# A nanobody against a CRAL-TRIO domain protein

The starting design was a nanobody (VHH) set against a helical patch and neighbouring loops of a CRAL-TRIO domain-containing protein from Pentapetalae.

Target: MCSAISQVEQEELLEKLEVFKIKGRDKHGRKILRIIAKLFPARLVSVDVLKKYLEDKVFPKLGKRKFVVLYVHTGVQRSENFPGISGLRWIYDSIPANVKENLEAVYFIHPGLQARLFLATFGRFLFNAGLYGKLRYVSRVDYLWENVRRNEVEIPEFVFDHDEDLDYRPMMDYGLESDHARVYGGAPTMDSPVTTYSMRCIS

Starting binder: EVQLQASGGGLVQAGGSLRLSCAASRSLSDFLKLGWYRQAPGKQRELVASIILGDVEIYPDSVKGRFAISRDNAENTVYLQMNSLKPEDTAVYYCNTIDYDNQQFWGQGTQVTVSS

Predicted complex (target, then binder):
């Protein structure tokens, strides 16, 4: 995979955008890893660089105790923010066993209908049953406060804006409004990652 | 096509400051990356500053804290403010842009010479 920007620029971009941030603890004292998918520039950052960044800068900071993931899916555009199914499987398979074992839960914020259907259909196949069984869907940010105190985590304003939009367009997360994803309804092919941005380097 | 015209180079004493300008023939909003590179004789061209996705400024350690990239969208101009200049900053400086189709564009260089 080749990117339009250097590996150093890719790593600095991930760091400065704060795509991955370890800060705060849940109500049981577990560290929170916040992942904001809308901030991931899939067109600019290769899967190889993402994997190396996680290994060097993220996983070591999680320690030896249980932790939780706060995965913000709000506003994700598949063509802009998704590294591809094959890339995600490769990264997941390379995660150290102790990190996988220490994961207690993934709070999946604003999944929408398409992500729910995809994971219900293919989640156990694409990831082991451990990860799939740890997913906790959070359709409104207010439901997160049952498990995390408001002051422990920084939630971007566009996430709250999404909740407000749901008050006016309640079917938006069901693909009935202007924001629905283009890959609605179909199971993506398991062999066709959505990572075509780097075609120049492969060809 | 994109025309990039770099200017502002010159001779300056060590410890001094210099500001480079790069005028673009198109709106700066057309570019995912705005950047400055430099090349000293016998060395490879190296990044000295970039703005990526409109807001993310990136600097290598060799210039961090001394150089600042900025832009003026109304004038379609990218700037490089260089402070606390050292003789090893002597090089030809180039501006560079990358559009959202991943095409790169380069300006002609401007010479910066830092005397001791």
């Amino acid at each position: 995979m080749c990117s339009a920007i250097s590996q150093v620029e890719q790593e600095e971009l991930l760091e400065k955008l704060e795509v991955f941030k370890i800060k705060g603890r849940d109500k049981h004292g577990r560290k929170i890893l916040r992942i904001i998918a809308k901030l991931f520039p899939a067109r600019l950052v290769s899967v190889d660089v993402l994997k190396k960044y996680l290994e060097d800068k993220v996983f070591p900071k999680l320690g030896k105790r249980k932790f939780v993931v706060l995965y913000v899916h709000t506003g994700v555009q598949r063509s802009e923010n998704f590294p591809g199914i094959s890339g995600l499987r490769w990264i997941y398979d390379s995660i150290p066993a102790n990190v996988k074992e220490n994961l207690e839960a993934v709070y999946f914020i604003h999944p929408g209908l398409q992500a729910r259907l995809f994971l219900a259909t293919f989640g156990r196949f694409l990831f082991n049953a451990g990860l799939y069984g740890k997913l906790r869907y959070v359709s409104r940010v207010d439901y997160l406060w049952e498990n995390v105190r408001r002051n422990e985590v920084e939630i971007p304003e566009f996430v709250f804006d999404h909740d407000e939009d749901l008050d006016y367009r309640p079917m938006m997360d069901y693909g009935l409004e202007s924001d629905h994803a283009r890959v609605y309804g179909g199971a993506p092919t398991m062999d066709s990652p959505v990572t075509t941005y780097s075609m120049r380097c492969i060809s | 096509e994109v025309q990039l015209q770099a200017s502002g180079g010159g001779l300056v004493q060590a410890g001094g400051s210099l500001r480079l300008s790069c005028a673009a023939s198109r709106s700066l909003s057309d570019f995912l990356k705005l950047g400055w590179y430099r090349q000293a004789p016998g060395k490879q061209r190296e990044l000295v500053a970039s703005i990526i996705l409109g807001d993310v400024e990136i600097y290598p350690d060799s210039v961090k804290g001394r150089f600042a990239i900025s832009r003026d969208n109304a004038e379609n101009t990218v700037y490089l403010q260089m402070n606390s200049l050292k003789p090893e900053d002597t090089a030809v400086y180039y501006c560079n842009t990358i559009d959202y189709d991943n095409q790169q564009f380069w300006g002609q260089g401007t010479q910066v010479t830092v005397s001791s």

All structures and binding changes here came from a computational model, not from measurement. Numbering runs sequentially along each chain rather than by an antibody scheme.

The binder surrounded target E9: K33 formed a salt bridge, S50 gave a hydrogen bond, and L47, I52 and I58 lay against it. In CDR2, I52, L53 and V56 together covered a hydrophobic patch of target L13, L17 and L44, while CDR3 met target A4.

## Round 1: I58Q/I98L/Y100F/N102D

Binder I58 in CDR2 touched target E9 and E12. In CDR3, I98 and N102 met target A4, and Y100 grazed target R43. The four changes were predicted to impair binding severely, leaving no reliable pose. Added polarity at 58 or negative charge at 102 may have contributed, but neither was tested alone.

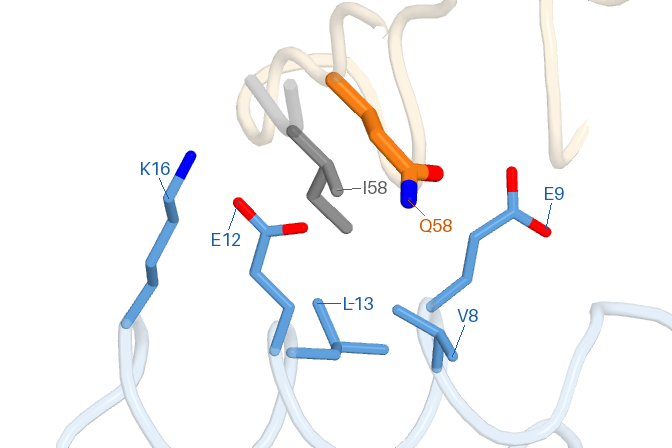
I58Q, with the old side chain in gray, the new in orange, and target V8, E9, E12, L13 and K16 in blue. The close-ups each come from a single predicted structure, whose polar contacts are dashed; the text follows the consensus of the predictions, so the two can differ.

## Round 2: S50K/I58Y/I98W

Binder S50 hydrogen-bonded to target E9, with I58 nearby and I98 against target A4. Predicted binding was greatly impaired, and the nanobody could not be placed with confidence. Although lysine complements glutamate, three larger side chains probably crowded the interface.

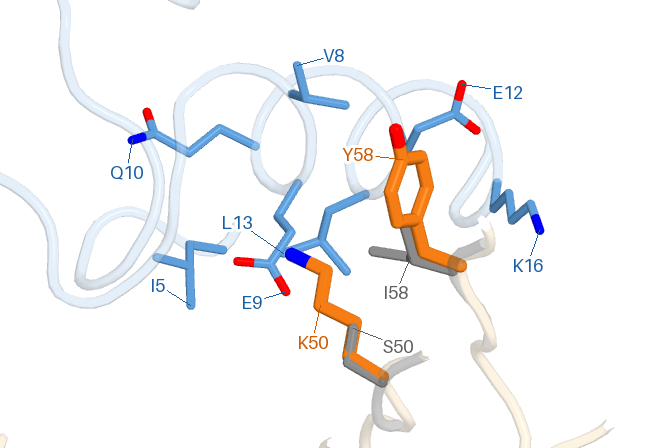
I58Y/S50K laid onto the earlier pose, near target E9, E12 and L13.

## Round 3: I52F/V56L/N102D

Binder I52 contacted target I5, E9 and L13, V56 contacted target L13, K16 and L17, and N102 met target A4. The model predicted sharply impaired binding and found no convincing pose. Both CDR2 changes stayed hydrophobic, so their size may have mattered, although N102D was also shared with round 1.

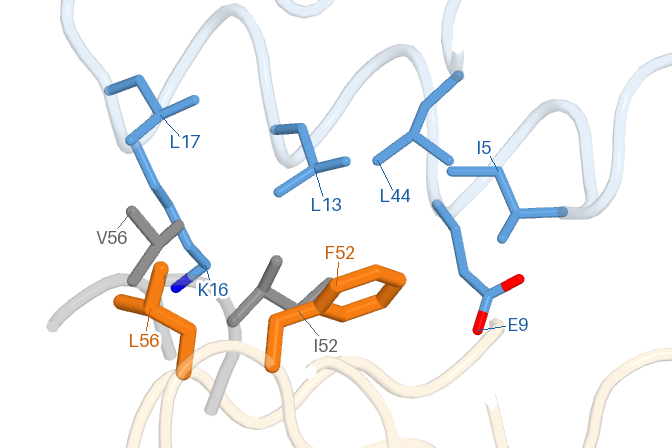
I52F/V56L among target I5, E9, L13, K16 and L17.

## Round 4: K33R/G54E/I58V/Y100R

K33 in CDR1 paired with target E9, and G54 in CDR2 had no lasting contact. Binder I58 lay against target E9 and E12, and Y100 brushed target R43. This set was predicted to improve binding and became the reference.

R33 kept the salt bridge and reached target I5, which binder I52 released. V58 retained the isoleucine's contacts, and E54 stayed free. The backbone of R100 hydrogen-bonded to target R43, whose own backbone bonded to binder N102. Better anchoring of CDR3 may explain the gain, but no single change could be credited.

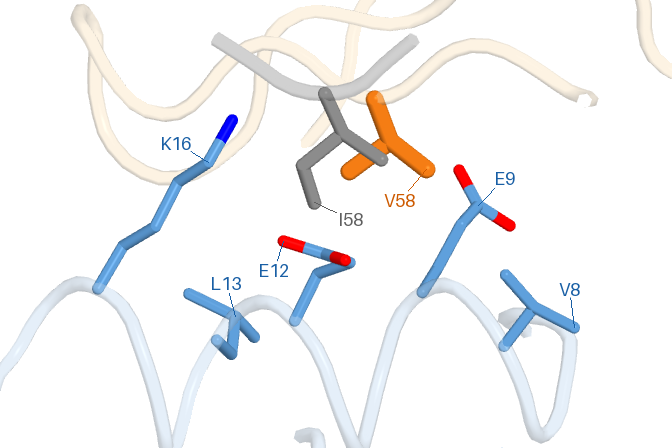
I58V beside target V8, E9 and E12.

## Round 5: R33L/L53S/V58L

Binder R33 engaged target I5 and E9, L53 covered target L13 and L44, and V58 met target E9 and E12. Together, the changes were predicted to impair binding heavily. No dependable pose emerged, plausibly because a charge pair and hydrophobic cover were removed at once.

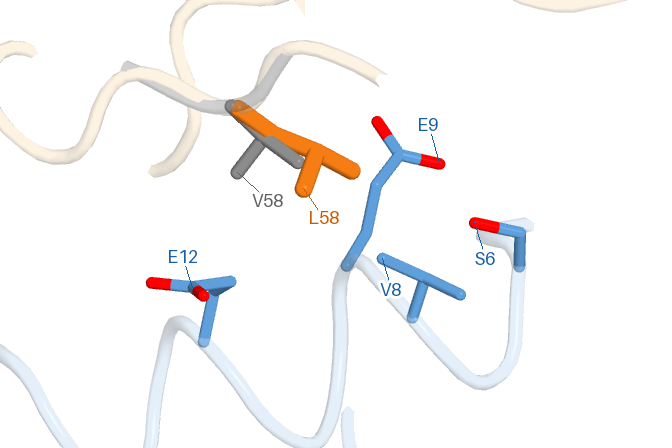
V58L laid onto the earlier pose, near target S6, V8, E9 and E12.

## Round 6: E57R

E57 in CDR2 hydrogen-bonded to target K16 through its backbone. Reversing its charge left predicted binding essentially unchanged, and the reference kept E57. The bond survived, as expected for a main-chain contact. New contacts from binder L32 to target R43 and binder L53 to target P41 brought no evident benefit.

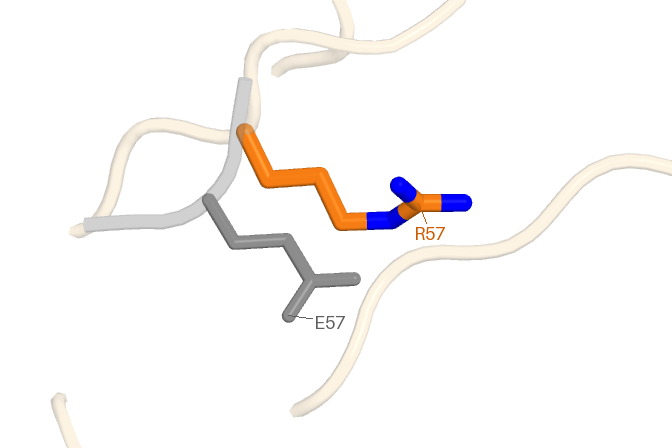
E57R, with no target residue close enough to draw.

## Round 7: N102L

N102 in CDR3 touched target A4 and bonded to the backbone of target R43. Leucine was predicted to improve binding and was carried forward. It gave up those contacts and rested against target Y197, while binder L32 lost target L44. Burying nonpolar surface may have outweighed the lost hydrogen bond.

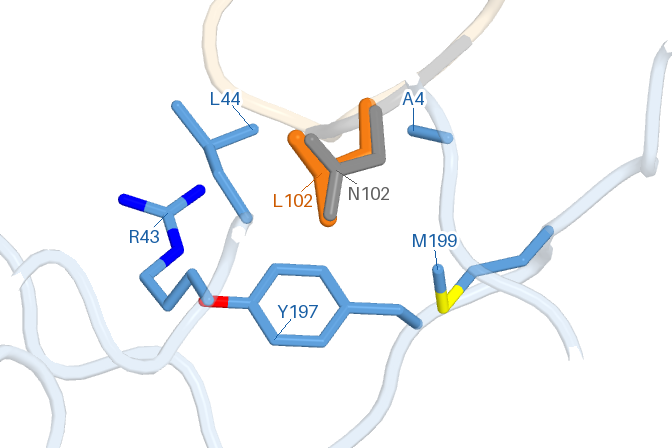
N102L, with the old binder laid onto the new pose, near target A4, R43, L44 and Y197.

## Round 8: S50D/L53M/E57I/D101F

Binder S50 bonded to target E9, L53 now contacted target P41 and L44, and E57 bonded to target K16. D101 in CDR3 skimmed target R43. A large impairment of binding was predicted, with no trustworthy pose. Repulsion between D50 and target E9 was a likely contributor.

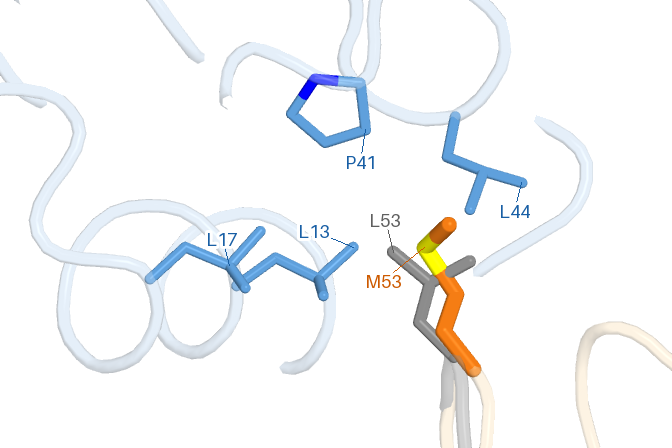
L53M laid onto the earlier pose, among target L13, L17, P41 and L44.

## Round 9: L53D

Binder L53 sat against target P41 and L44. This change alone was predicted to impair binding severely. The pose became uncertain, probably because a carboxylate is costly to strip of water and this nonpolar patch offered nothing in return.

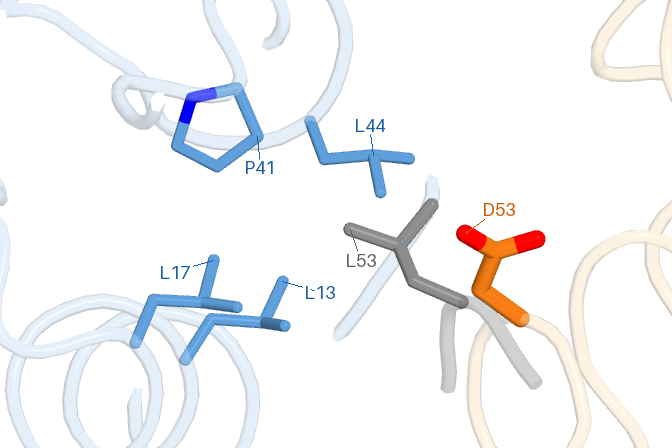
L53D with target L13, L17, P41 and L44.

## Round 10: S50R/I52Y/L53Y

These CDR2 residues spanned the site, with S50 at target E9, I52 at target E9 and L13, and L53 at target P41 and L44. Replacing them greatly impaired predicted binding and left no clear placement. As in round 2, the added bulk may not have fitted.

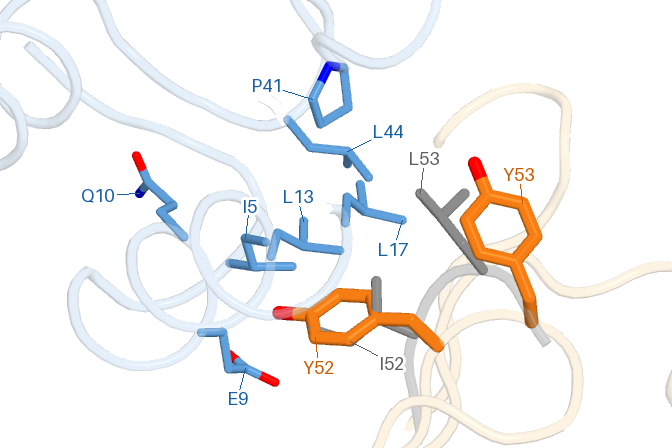
I52Y/L53Y laid onto the earlier pose, near target E9, L13, P41 and L44.

## Round 11: R33N

Binder R33 lay against target I5 and formed the salt bridge with target E9. Asparagine was predicted to impair binding drastically, and no pose was reliable. Since lysine and arginine had both supported the interface, the position appeared to need a long, positive side chain.

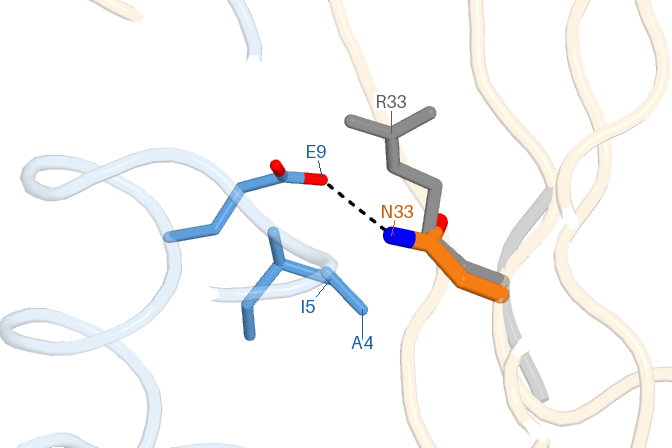
R33N near target A4, I5 and E9.

## Round 12: V56W/V58I/I98F

Binder V56 touched target L13, K16 and L17, V58 touched target E9 and E12, and I98 met target A4. Modelled binding was strongly impaired, with the pose unresolved. The starting design had tolerated I58, so the two aromatic rings were the likelier cause.

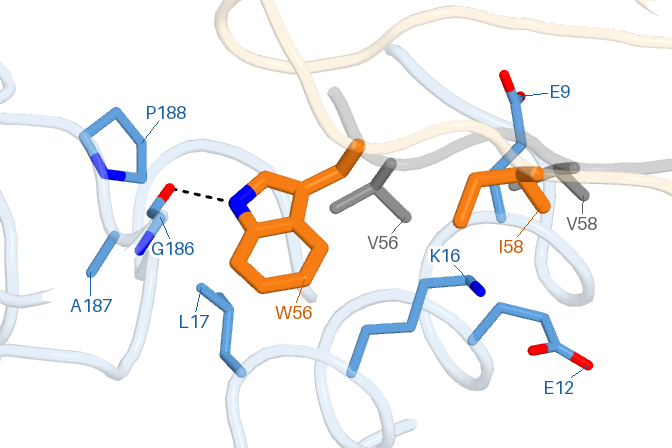
V56W/V58I with target E9, E12, K16 and L17.

## Round 13: L32Y/I52L/D55I

L32 in CDR1 only grazed target R43. In CDR2, I52 contacted target E9 and L13, and D55 had no stable partner. The combination was predicted to improve binding and became the reference.

Y32 lay against target L44 and hydrogen-bonded to target E80, a pairing suited to a ring bearing a hydroxyl. L52 added target I5 to its contacts, I55 reached target L17, and R33 bonded to the backbone of target A4. Any of these could have helped.

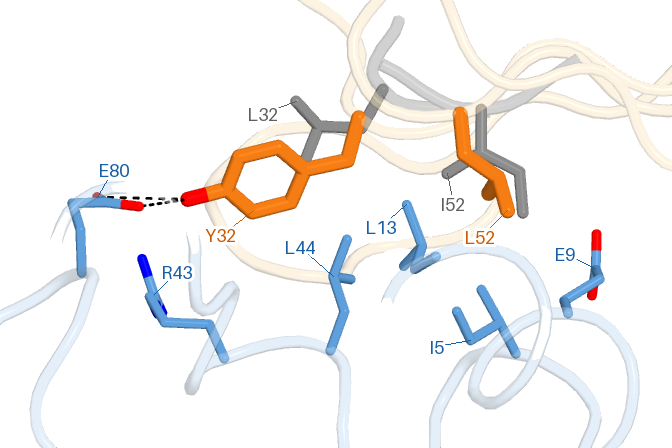
I52L/L32Y among target I5, E9, L13, L44 and E80.

## Round 14: I55A

Binder I55 rested on target L17. Trimming it made little difference to predicted binding, and the reference stood. Alanine lost the contact, suggesting that the previous gain came mainly from L32Y, I52L or both.

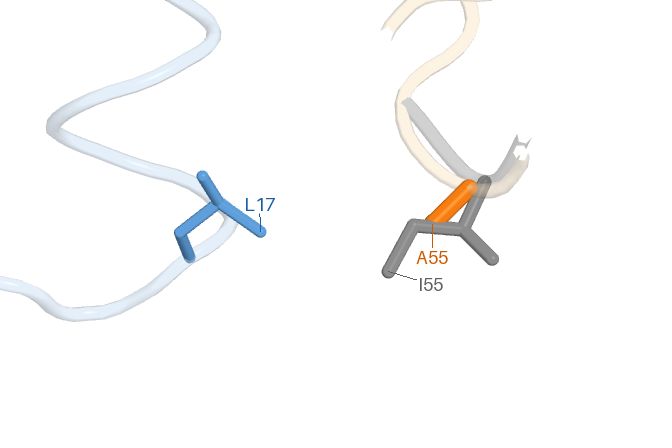
I55A beside target L17.

## Round 15: L102A

In the current reference, binder L102 made only glancing contact with target A4, R43 and L44. Alanine was predicted to impair binding. It had no persistent contact, the bond from binder R33 to target A4 disappeared, and binder I55 left target L17. Leucine's own light contacts explained little, so it may have steadied the wider pose.

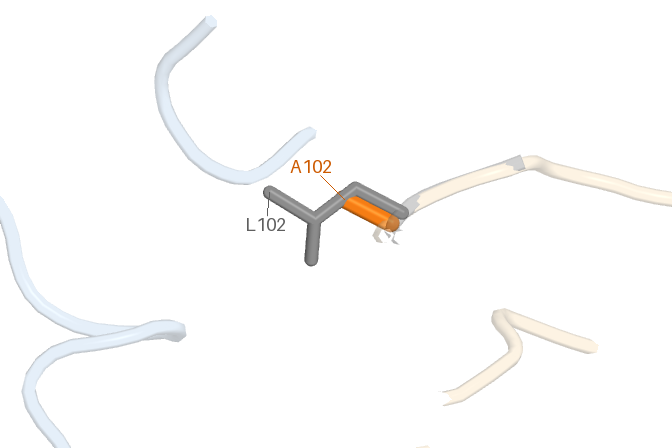
L102A, with the old binder laid onto the new pose and no target residue near enough to draw.

## Round 16: R33E/S50N/L53M/V56A

Binder R33 and S50 held target E9, while L53 and V56 covered the patch around target L13. These changes were predicted to impair binding profoundly, and no credible pose remained. E33 probably repelled target E9, and A56 offered less hydrophobic surface.

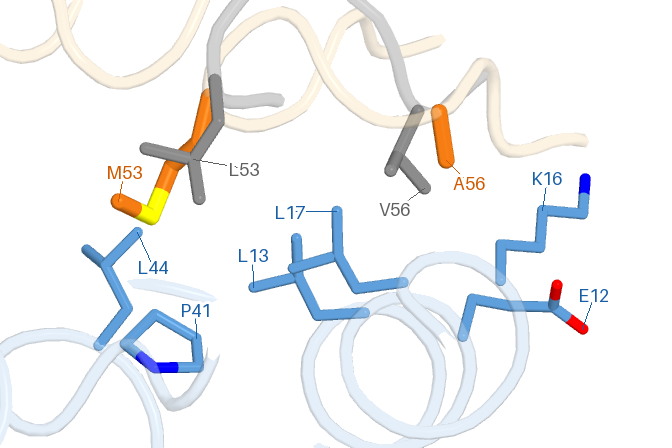
V56A/L53M laid onto the earlier pose, near target L13, K16, L17, P41 and L44.

## Round 17: E57T

Binder E57 still held target K16 by its backbone. Threonine was predicted to leave binding about the same and was not kept. The backbone bond again persisted. Binder R33 lost its bond to target A4, which suggested that this contact mattered little by itself.

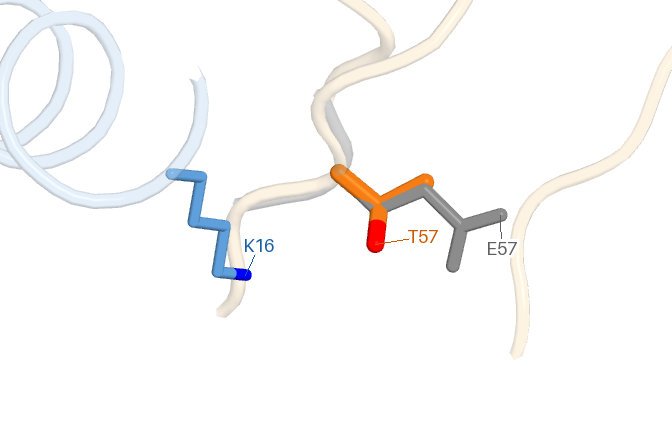
E57T beside target K16.

## The final design: L32Y/K33R/I52L/G54E/D55I/I58V/Y100R/N102L

The best design combined the changes of rounds 4, 7 and 13. Its interface was confidently modelled, and its predicted binding was greatly improved over the start.

Final binder: EVQLQASGGGLVQAGGSLRLSCAASRSLSDFYRLGWYRQAPGKQRELVASILLEIVEVYPDSVKGRFAISRDNAENTVYLQMNSLKPEDTAVYYCNTIDRDLQQFWGQGTQVTVSS

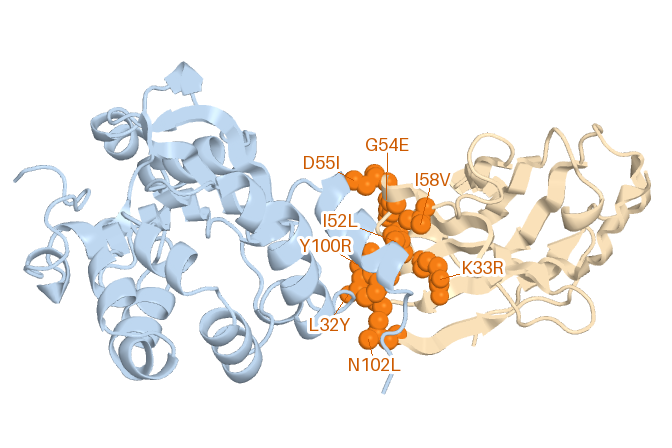
The final complex, with the target in pale blue, the binder in pale orange and side chains that differ from the start as orange spheres.

## What this target wants

The predictions favored a binder built around target E9, with a long, positive side chain at 33 and the small hydrogen-bonding serine at 50. They also favored aliphatic residues at 52, 53, 56 and 58, covering the target's helix and its nearby P41 and L44. Single changes supported the roles of binder 33 and 53, whereas the rest were inferred from combinations.

At the edges, the favored design had Y32 reaching target L44 and E80, I98 against target A4, a backbone bond from R100 to target R43, and leucine rather than asparagine or alanine at 102. Binder positions 55 and 57 tolerated the single changes tried.

The predictions argued against removing the positive charge at 33 or placing an acid at 53. Less directly, they also disfavored charged residues at 50 and aromatic bulk at 52, 53, 56, 58 or 98.